Sequence changes in a minibinder against an Activator of Hsp90 ATPase homologue

The target is the Activator of Hsp90 ATPase homologue 1/2-like C-terminal domain-containing protein from Microbacteriaceae.

Target sequence: MTAVLTVRRRIAASADRLFDAWLDPRALAVWMRRDGSAESAATVDPRVGGAFTITMNDPQGAFVHGGTYTVIDRPHRLEFTWRSDATHQTDSVVRVSFEPDGDATVVEVRHERLPDALAVELHTGGWTEILSGFARRYDEEAA

Starting binder sequence: QSSGLRIQVTLVDNGNEVEISLDEDGEITMTGDQDNDDIDAFLDLVDRVERSFYRILRREYRR

A model of the two together, with the target as the first chain:
């Protein structure tokens, strides 16, 4: 089984600002989480071949996600591997694009190589919720 | 209503292929090819994703 998940939002902010928030561990701690969760903990080595870890502190417990950056093309594209219990500790691939659209940016998360139906279900809900929270925090028109 | 949110999932297994989308207007669409022996397991997978889209629709598009 192969699966490709795409989640996409238009956010009223510059590509530079939004891209940098994906590599900044302090920003990630604030936005890379589900609604209602405590702040995440993040470590980031922001270079190709560098590793990252994001621990999400959900009501059910702490969930560790990790991976390695494979493309860093500021401010246009970011690609990295993604593994967690929800991927059955197998590497999946995430590709993020930041496409300018006037004063806004279309941010698209494309998640590939998800191992089964449960992984697809969990990441569909997860990325949608996380990206919606990201949009709420960074949209300059959502005062 | 429109939030600029769009979600698409493409599932491929043993020659079966389904695409499920939720567009910016909250419309869910599904297209696919179901001509394979493992269709029951594949359809269960499709059902899981579709249920996720309906949960998202209620959450992101509710009034």
């Amino acid at each position: 089984m192969t699966a490709v998940l795409t989640v996409r939002r238009r956010i009223a902010a510059s590509a530079d600002r939004l891209f940098d928030a994906w590599l900044d561990p302090r920003a990630l701690a604030v936005w890379m989480r589900r609604d209602g969760s405590a702040e995440s903990a993040a470590t980031v080595d922001p270079r190709v071949g560098g590793a990252f870890t994001i621990t999400m502190n959900d009501p059910q417990g702490a969930f560790v996600h990790g991976g390695t950056y494979t493309v860093i093309d500021r401010p246009h594209r970011l690609e990295f591997t993604w593994r967690s219990d929800a991927t059955h500790q197998t590497d999946s691939v995430v590709r993020v694009s930041f496409e300018p659209d006037g004063d806004a940016t279309v941010v698209e998360v494309r998640h590939e190589r998800l191992p089964d139906a449960l992984a697809v279900e969990l990441h569909t809900g997860g990325w949608t919720e996380i990206l919606s929270g990201f949009a709420r925090r960074y949209d300059e028109e959502a005062a | 209503q429109s939030s600029g949110l769009r979600i698409q999932v493409t599932l491929v297994d043993n020659g079966n292929e389904v695409e499920i989308s939720l567009d910016e207007d909250g419309e869910i669409t599904m297209t696919g090819d179901q001509d394979n022996d493992d269709i029951d397991a594949f359809l269960d997978l499709v059902d899981r994703v579709e249920r996720s889209f309906y949960r998202i629709l209620r959450r992101e598009y509710r009034r």

All structures and binding outcomes are computational predictions, and none was measured experimentally.

In round 1, the Q8F+L11S+V12L+R59Y variant has a far looser predicted grip than the starting design, which remains the parent. Binder residues 8 and 12 originally pair through their backbones with target Thr6 and Thr2, while Leu11 rests against target Ala3. The variant cannot be placed reliably, so no single mutation can be blamed.

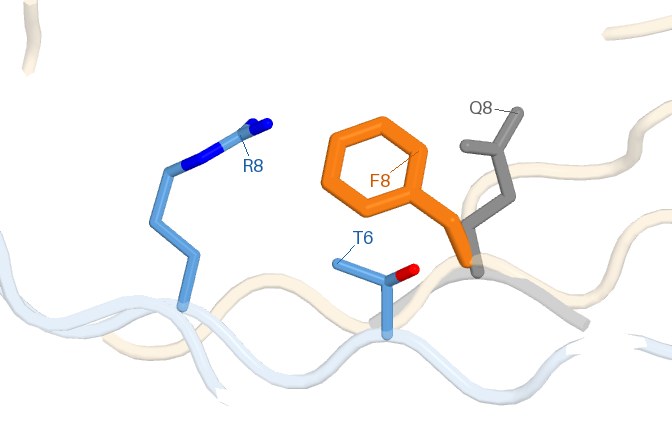
Q8F beside target Thr6 and Arg8, with the old side chain gray, the new one orange and target residues blue. Here and below, any dashes link polar atoms that lie close in one sampled model; the discussion ignores those that don't recur across predictions.

In round 2, the binder carrying L5Y+L11H+E24L+R55K shows a large loss of predicted affinity and is discarded. In the parent, Leu5 lies against target Arg9 and Thr128, and Arg55 forms a salt bridge with target Glu121. The new contacts are uncertain, although both rounds so far replace the binder's hydrophobic Leu11 with a polar residue.

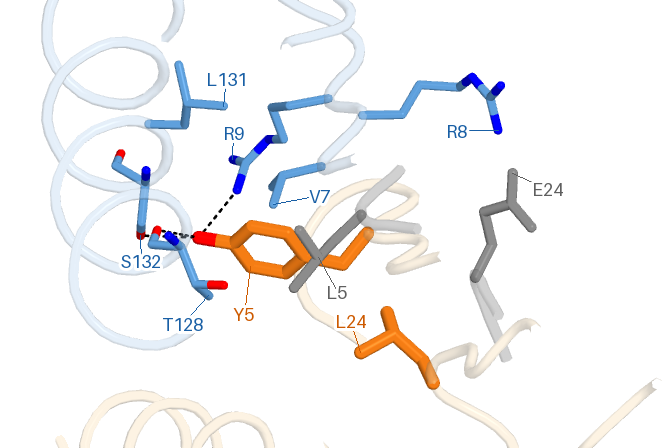
L5Y+E24L near target Arg8, Arg9 and Thr128.

With S3P+G4S+Q8V+I56L in round 3, the binder is expected to bind less strongly, and the parent stays. Binder Pro3 loses the hydrogen bond that serine made to target Arg9, and Leu56 keeps target Thr128 but loses Thr124. Either loss could contribute, whereas Val8 preserves the backbone pairing with target Thr6.

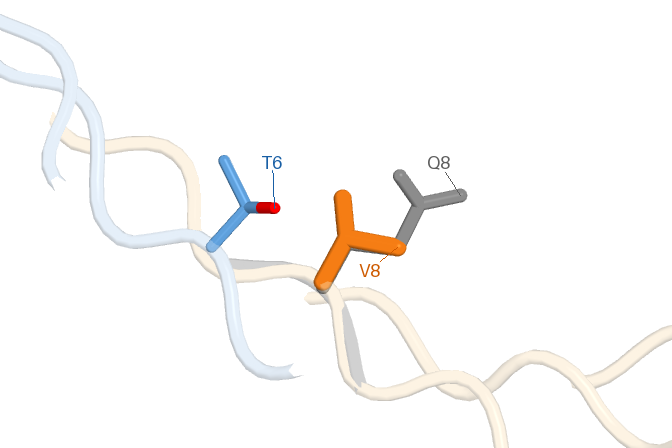
Q8V beside target Thr6.

Round 4 assesses G4S+L5T+R48G+V49R, which is predicted to fall far below the parent and is dropped. No dependable model of the complex emerges. The mutations shorten binder Leu5, remove the Arg48 salt bridge to target Glu121, and put a flexible glycine and a new charge in the helix, any of which might be costly.

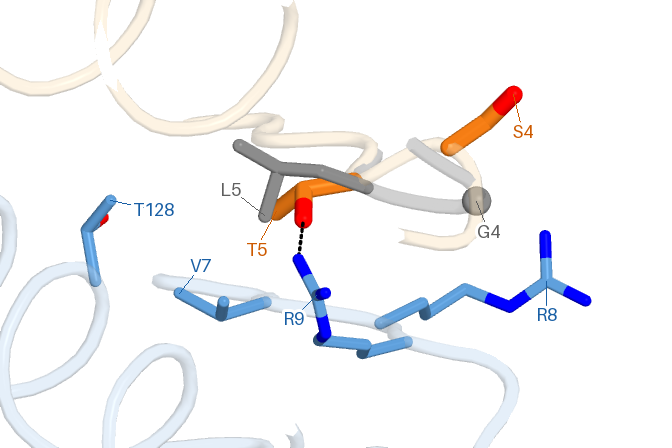
L5T+G4S near target Val7, Arg8, Arg9 and Thr128.

In round 5, the modelled grip of V12F+D13I+E24D+R59K is looser, so the parent is kept. Binder Ile13 cannot make aspartate's hydrogen bond to the backbone of target Met1, and Leu11 loses its packing against target Ala3. A new salt bridge from Lys59 to target Glu129 apparently does not compensate.

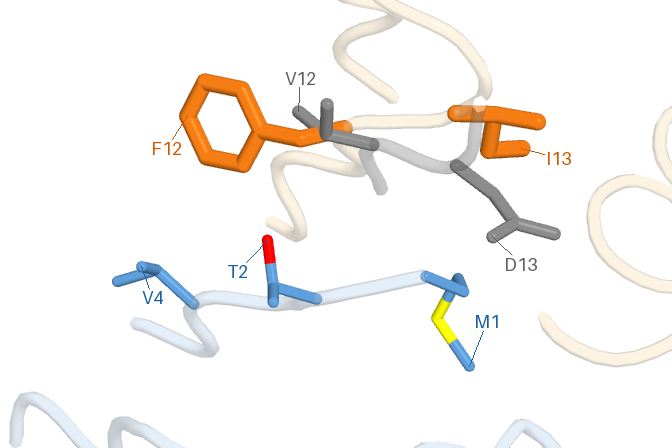
V12F+D13I near target Met1, Thr2 and Val4.

In round 6, the binder carrying R6S+Q8S+L11I+S21T gains predicted affinity and becomes the parent. Binder Ser6 keeps the backbone pairing with target Arg8 while removing a positive charge beside it, which plausibly relieves repulsion. Ser8 still pairs with target Thr6, residue 11 moves its packing from target Ala3 to Met1, and Thr21 stays off the interface. Binder Gly4 also gains a backbone bond to target Arg10, and Leu45 reaches target Val120. No mutation can be credited alone.

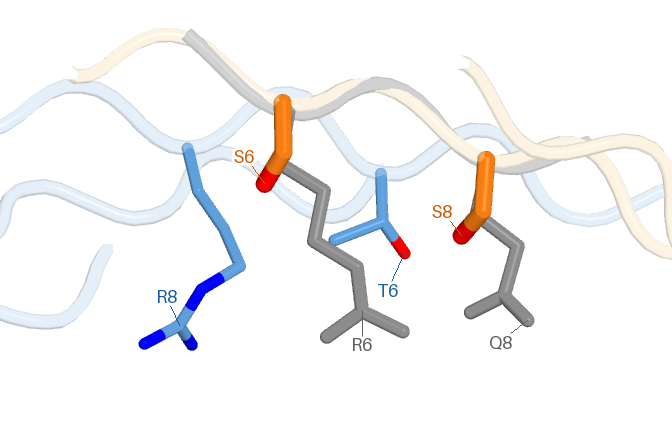
R6S+Q8S beside target Thr6 and Arg8.

With I11S+L45P+F53L+E60D in round 7, binding is expected to be much weaker, and the variant is set aside. Binder Ser11, Leu53 and Asp60 only graze the target, where their predecessors engaged its Met1, Thr124, Ser132 and Arg136. Pro45 loses leucine's contacts with target Ala117 and Val120 and may also distort the helix.

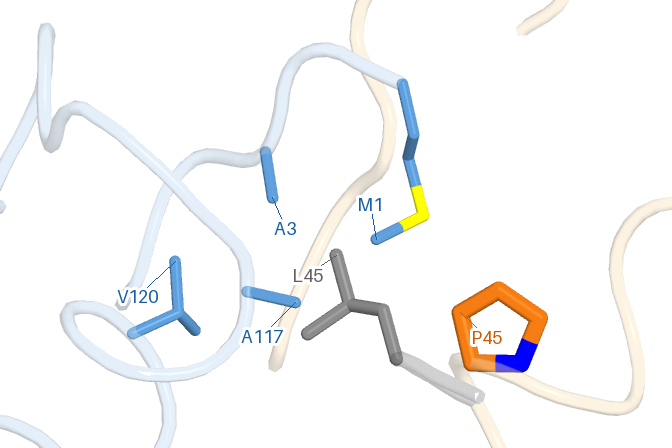
L45P near target Met1, Ala117 and Val120.

Round 8 tests L45F+F53I, which underperforms the parent in the prediction and is not kept. Binder Phe45 touches the same target residues as leucine, while Ile53 largely loses phenylalanine's contact with target Thr124. That loss may matter, although the extra bulk at position 45 could too.

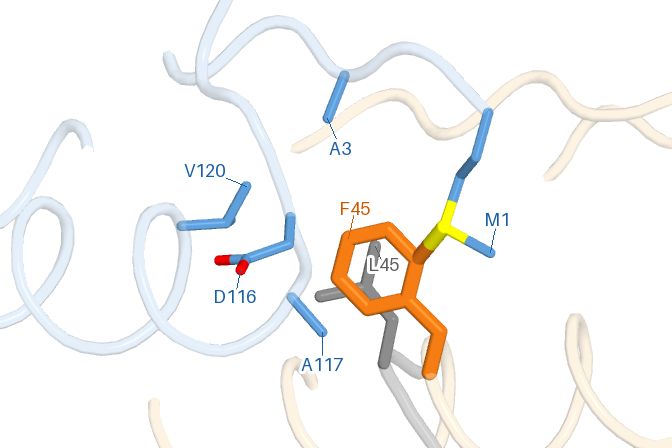
L45F near target Met1, Ala117 and Val120.

In round 9, S8N+L45K+F53Y+I56K gives a far looser computed grip and is discarded. Both lysines give up hydrophobic packing, including that of binder Ile56 against target Thr128. The binder shifts, bringing Tyr53 onto target Gly125 and Glu129 and breaking the Arg55 salt bridge to target Glu121. Charged side chains probably suit these packing sites poorly.

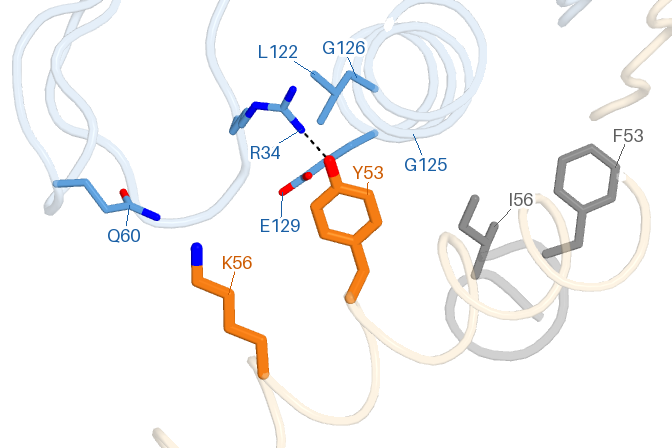
F53Y+I56K near target Leu122, Gly125 and Glu129, with the old binder laid onto the new pose.

In round 10, the binder carrying D13H+D44F+L45K+E60K loses predicted affinity, leaving the parent in place. Binder His13 lacks the hydrogen bond to target Met1, and Lys45 no longer packs against target Val120. Reversing the charge at position 60 removes a hydrogen bond to target Ser132 and a salt bridge to target Arg136.

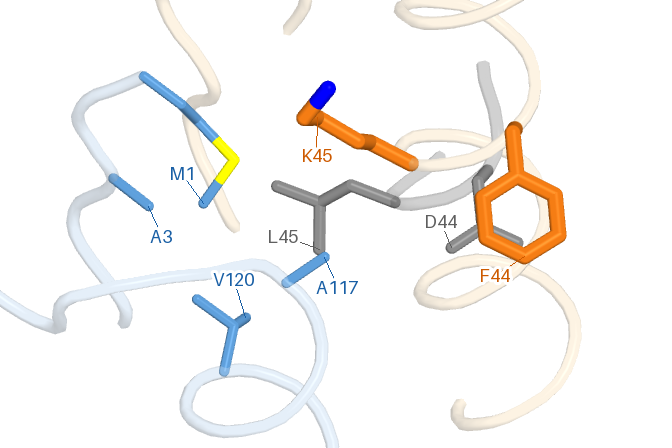
L45K+D44F near target Met1, Ala117 and Val120.

With L5I+I7V+D13Q+D44N in round 11, the binder is expected to bind about as strongly as the parent, which is retained. Binder Ile5 adds contacts with target Val7 and Ser132, and the smaller valine at position 7 keeps isoleucine's partners. Lost hydrogen bonds to target Met1 and Arg10 may offset the added packing.

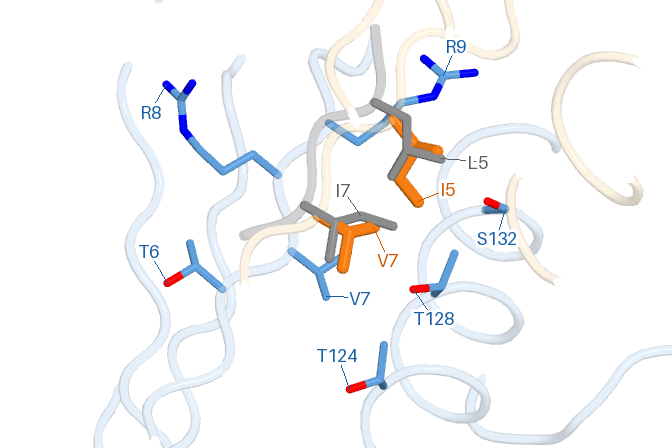
L5I+I7V near target Val7, Arg9, Thr128 and Ser132.

Round 12 assesses S3D+T10R, which is predicted to outperform the parent and replaces it. The contacts do not explain the gain. As before, binder residue 3 only brushes target Arg9 and Arg10, and binder residue 10 pairs with the backbone of target Val4. Longer-range attraction between Asp3 and those target arginines is one possibility.

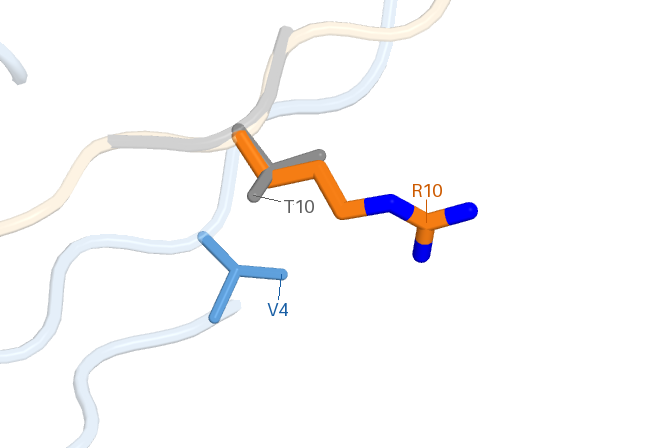
T10R beside target Val4.

In round 13, the D13E+E60I variant's predicted grip is looser, and the parent stands. Binder Glu13 still touches target Met1 but loses the hydrogen bond to it. Ile60 gives up glutamate's bond to target Ser132 without finding a lasting partner, so the cost may lie in these lost polar contacts.

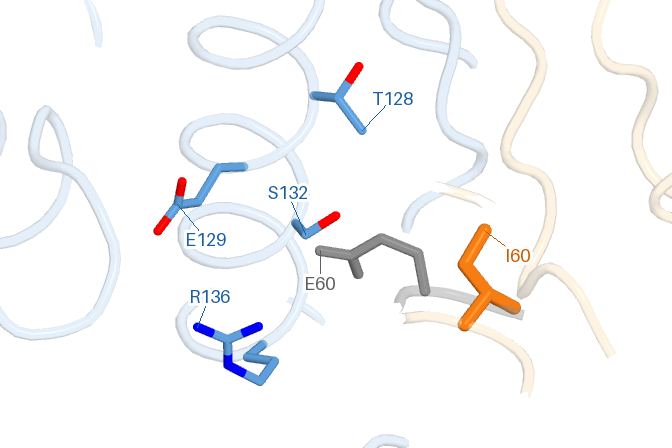
E60I near target Thr128, Ser132 and Arg136.

In round 14, the binder carrying D13E+S52L shows essentially no change in computed affinity and is not adopted. Binder Leu52 packs against target Glu121, Thr124 and Gly125, a surface that serine hardly reached. This gain may be cancelled as residue 13 loses its hydrogen bond, Val9 leaves target Leu5 and Phe53 leaves target Thr124.

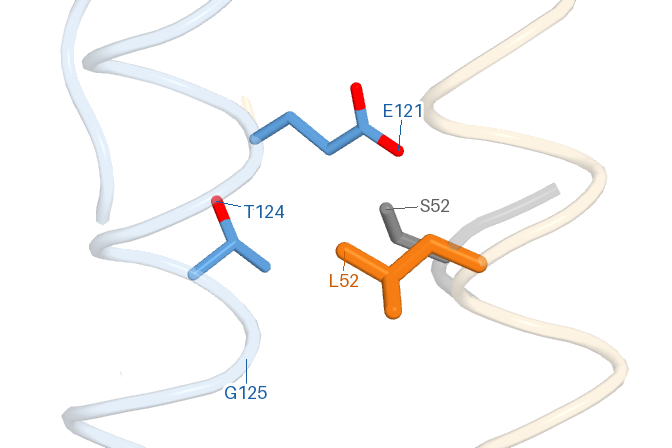
S52L near target Glu121, Thr124 and Gly125.

With R48Y+S52N in round 15, binding is expected to weaken, so the parent is unchanged. Binder Tyr48 retains arginine's packing but replaces the salt bridge to target Glu121 with a hydrogen bond, and Asn52 adds little contact. Losing a positive charge beside this glutamate may contribute, as may lost helix packing against target Val120.

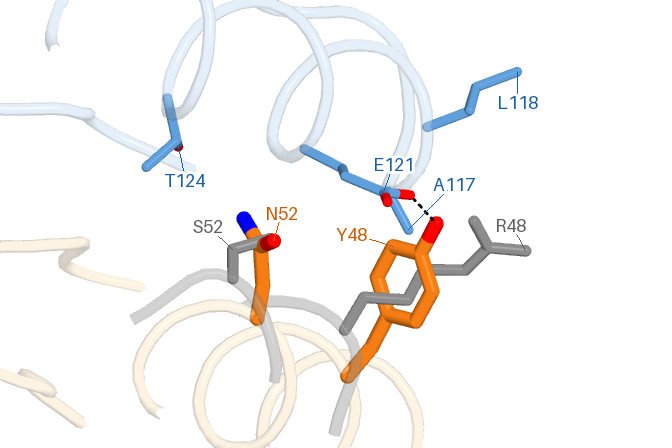
R48Y+S52N near target Ala117, Glu121 and Thr124.

Round 16 tests S6W+L45M+V49I+E60N, which is predicted to perform much like the parent and is not carried forward. Binder Trp6 keeps its backbone pairing and lies across target Thr6 and Arg8, while Ile49 picks up the contact with target Val120 that Met45 loses. Asn60 lacks the hydrogen bond to target Ser132, and the gains and losses appear to balance.

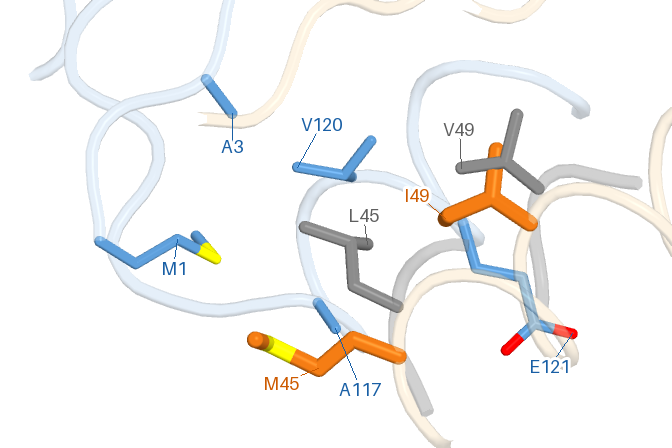
L45M+V49I near target Met1, Ala117, Val120 and Glu121.

In round 17, the modelled grip of I11L+L45I is about as tight as before, and the parent stays. Binder residue 11 returns from target Met1 to Ala3, and Ile45 releases target Val120 as binder Val9 reaches it. Both positions seem to tolerate exchanges among similar aliphatic side chains.

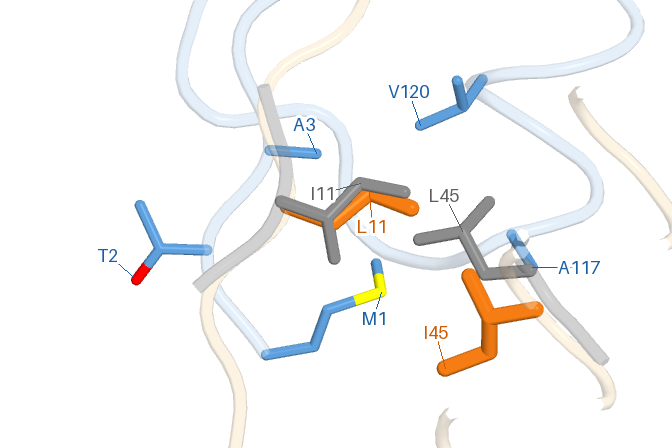
L45I+I11L near target Met1, Ala3, Ala117 and Val120.

In round 18, the binder carrying D13E+D33E+S52L+E60I gains predicted affinity and becomes the parent. Binder Leu52 now covers target Ala117, Val120 and Glu121, and Ile60 trades the bond to target Ser132 for packing against target Thr128. Binder Arg55 and Ile56 also settle against target Glu121, while Ile7 loses its packing and Glu13 scarcely reaches target Met1. Neither S52L nor E60I helped when paired only with D13E, so they may cooperate in reseating the helix. D33E is also new, however, and cannot be excluded despite making no stable target contact.

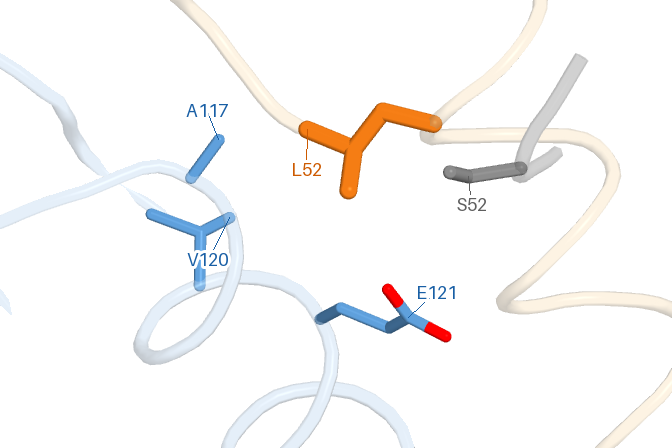
S52L near target Ala117, Val120 and Glu121, with the old binder laid onto the new pose.

The round 18 design is the best overall and is predicted to bind far better than the start. It combines the mutations of rounds 6, 12 and 18.

Final binder sequence: QSDGLSISVRIVENGNEVEITLDEDGEITMTGEQDNDDIDAFLDLVDRVERLFYRILRRIYRR

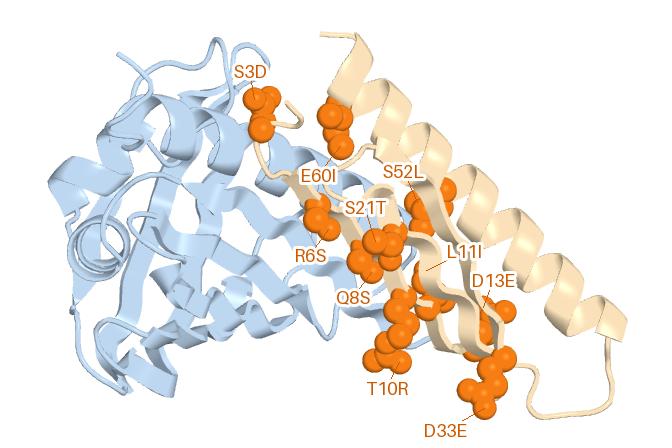
The final complex, with the target pale blue, the binder pale orange and side chains that differ from the start as orange spheres.

The predictions favor a binder strand whose positions 6, 8, 10 and 12 pair with the backbone of target Arg8, Thr6, Val4 and Thr2. These bonds survive varied side chains, although an uncharged residue at position 6 appears preferable beside target Arg8. The intervening positions 5, 9 and 11 are aliphatic in the better designs, ultimately meeting target Arg9 and Thr128, Val120, and Met1, respectively.

On the binder helix, the predictions favor Leu52 and Ile60 in combination, with Ile56 between them, covering the target from Ala117 to Thr128. Arginines complement the nearby acids, with binder Arg55 and Arg59 bridging to target Glu121, and Arg63 to target Asp35 and Glu129. The changes to avoid, all inferred from combined mutations, are polar residues at binder position 11, proline or lysine at 45, lysine at 56, and replacement of Arg48 or Phe53. Giving up the hydrogen bonds at positions 13 and 60 also appears unfavorable unless enough new packing compensates.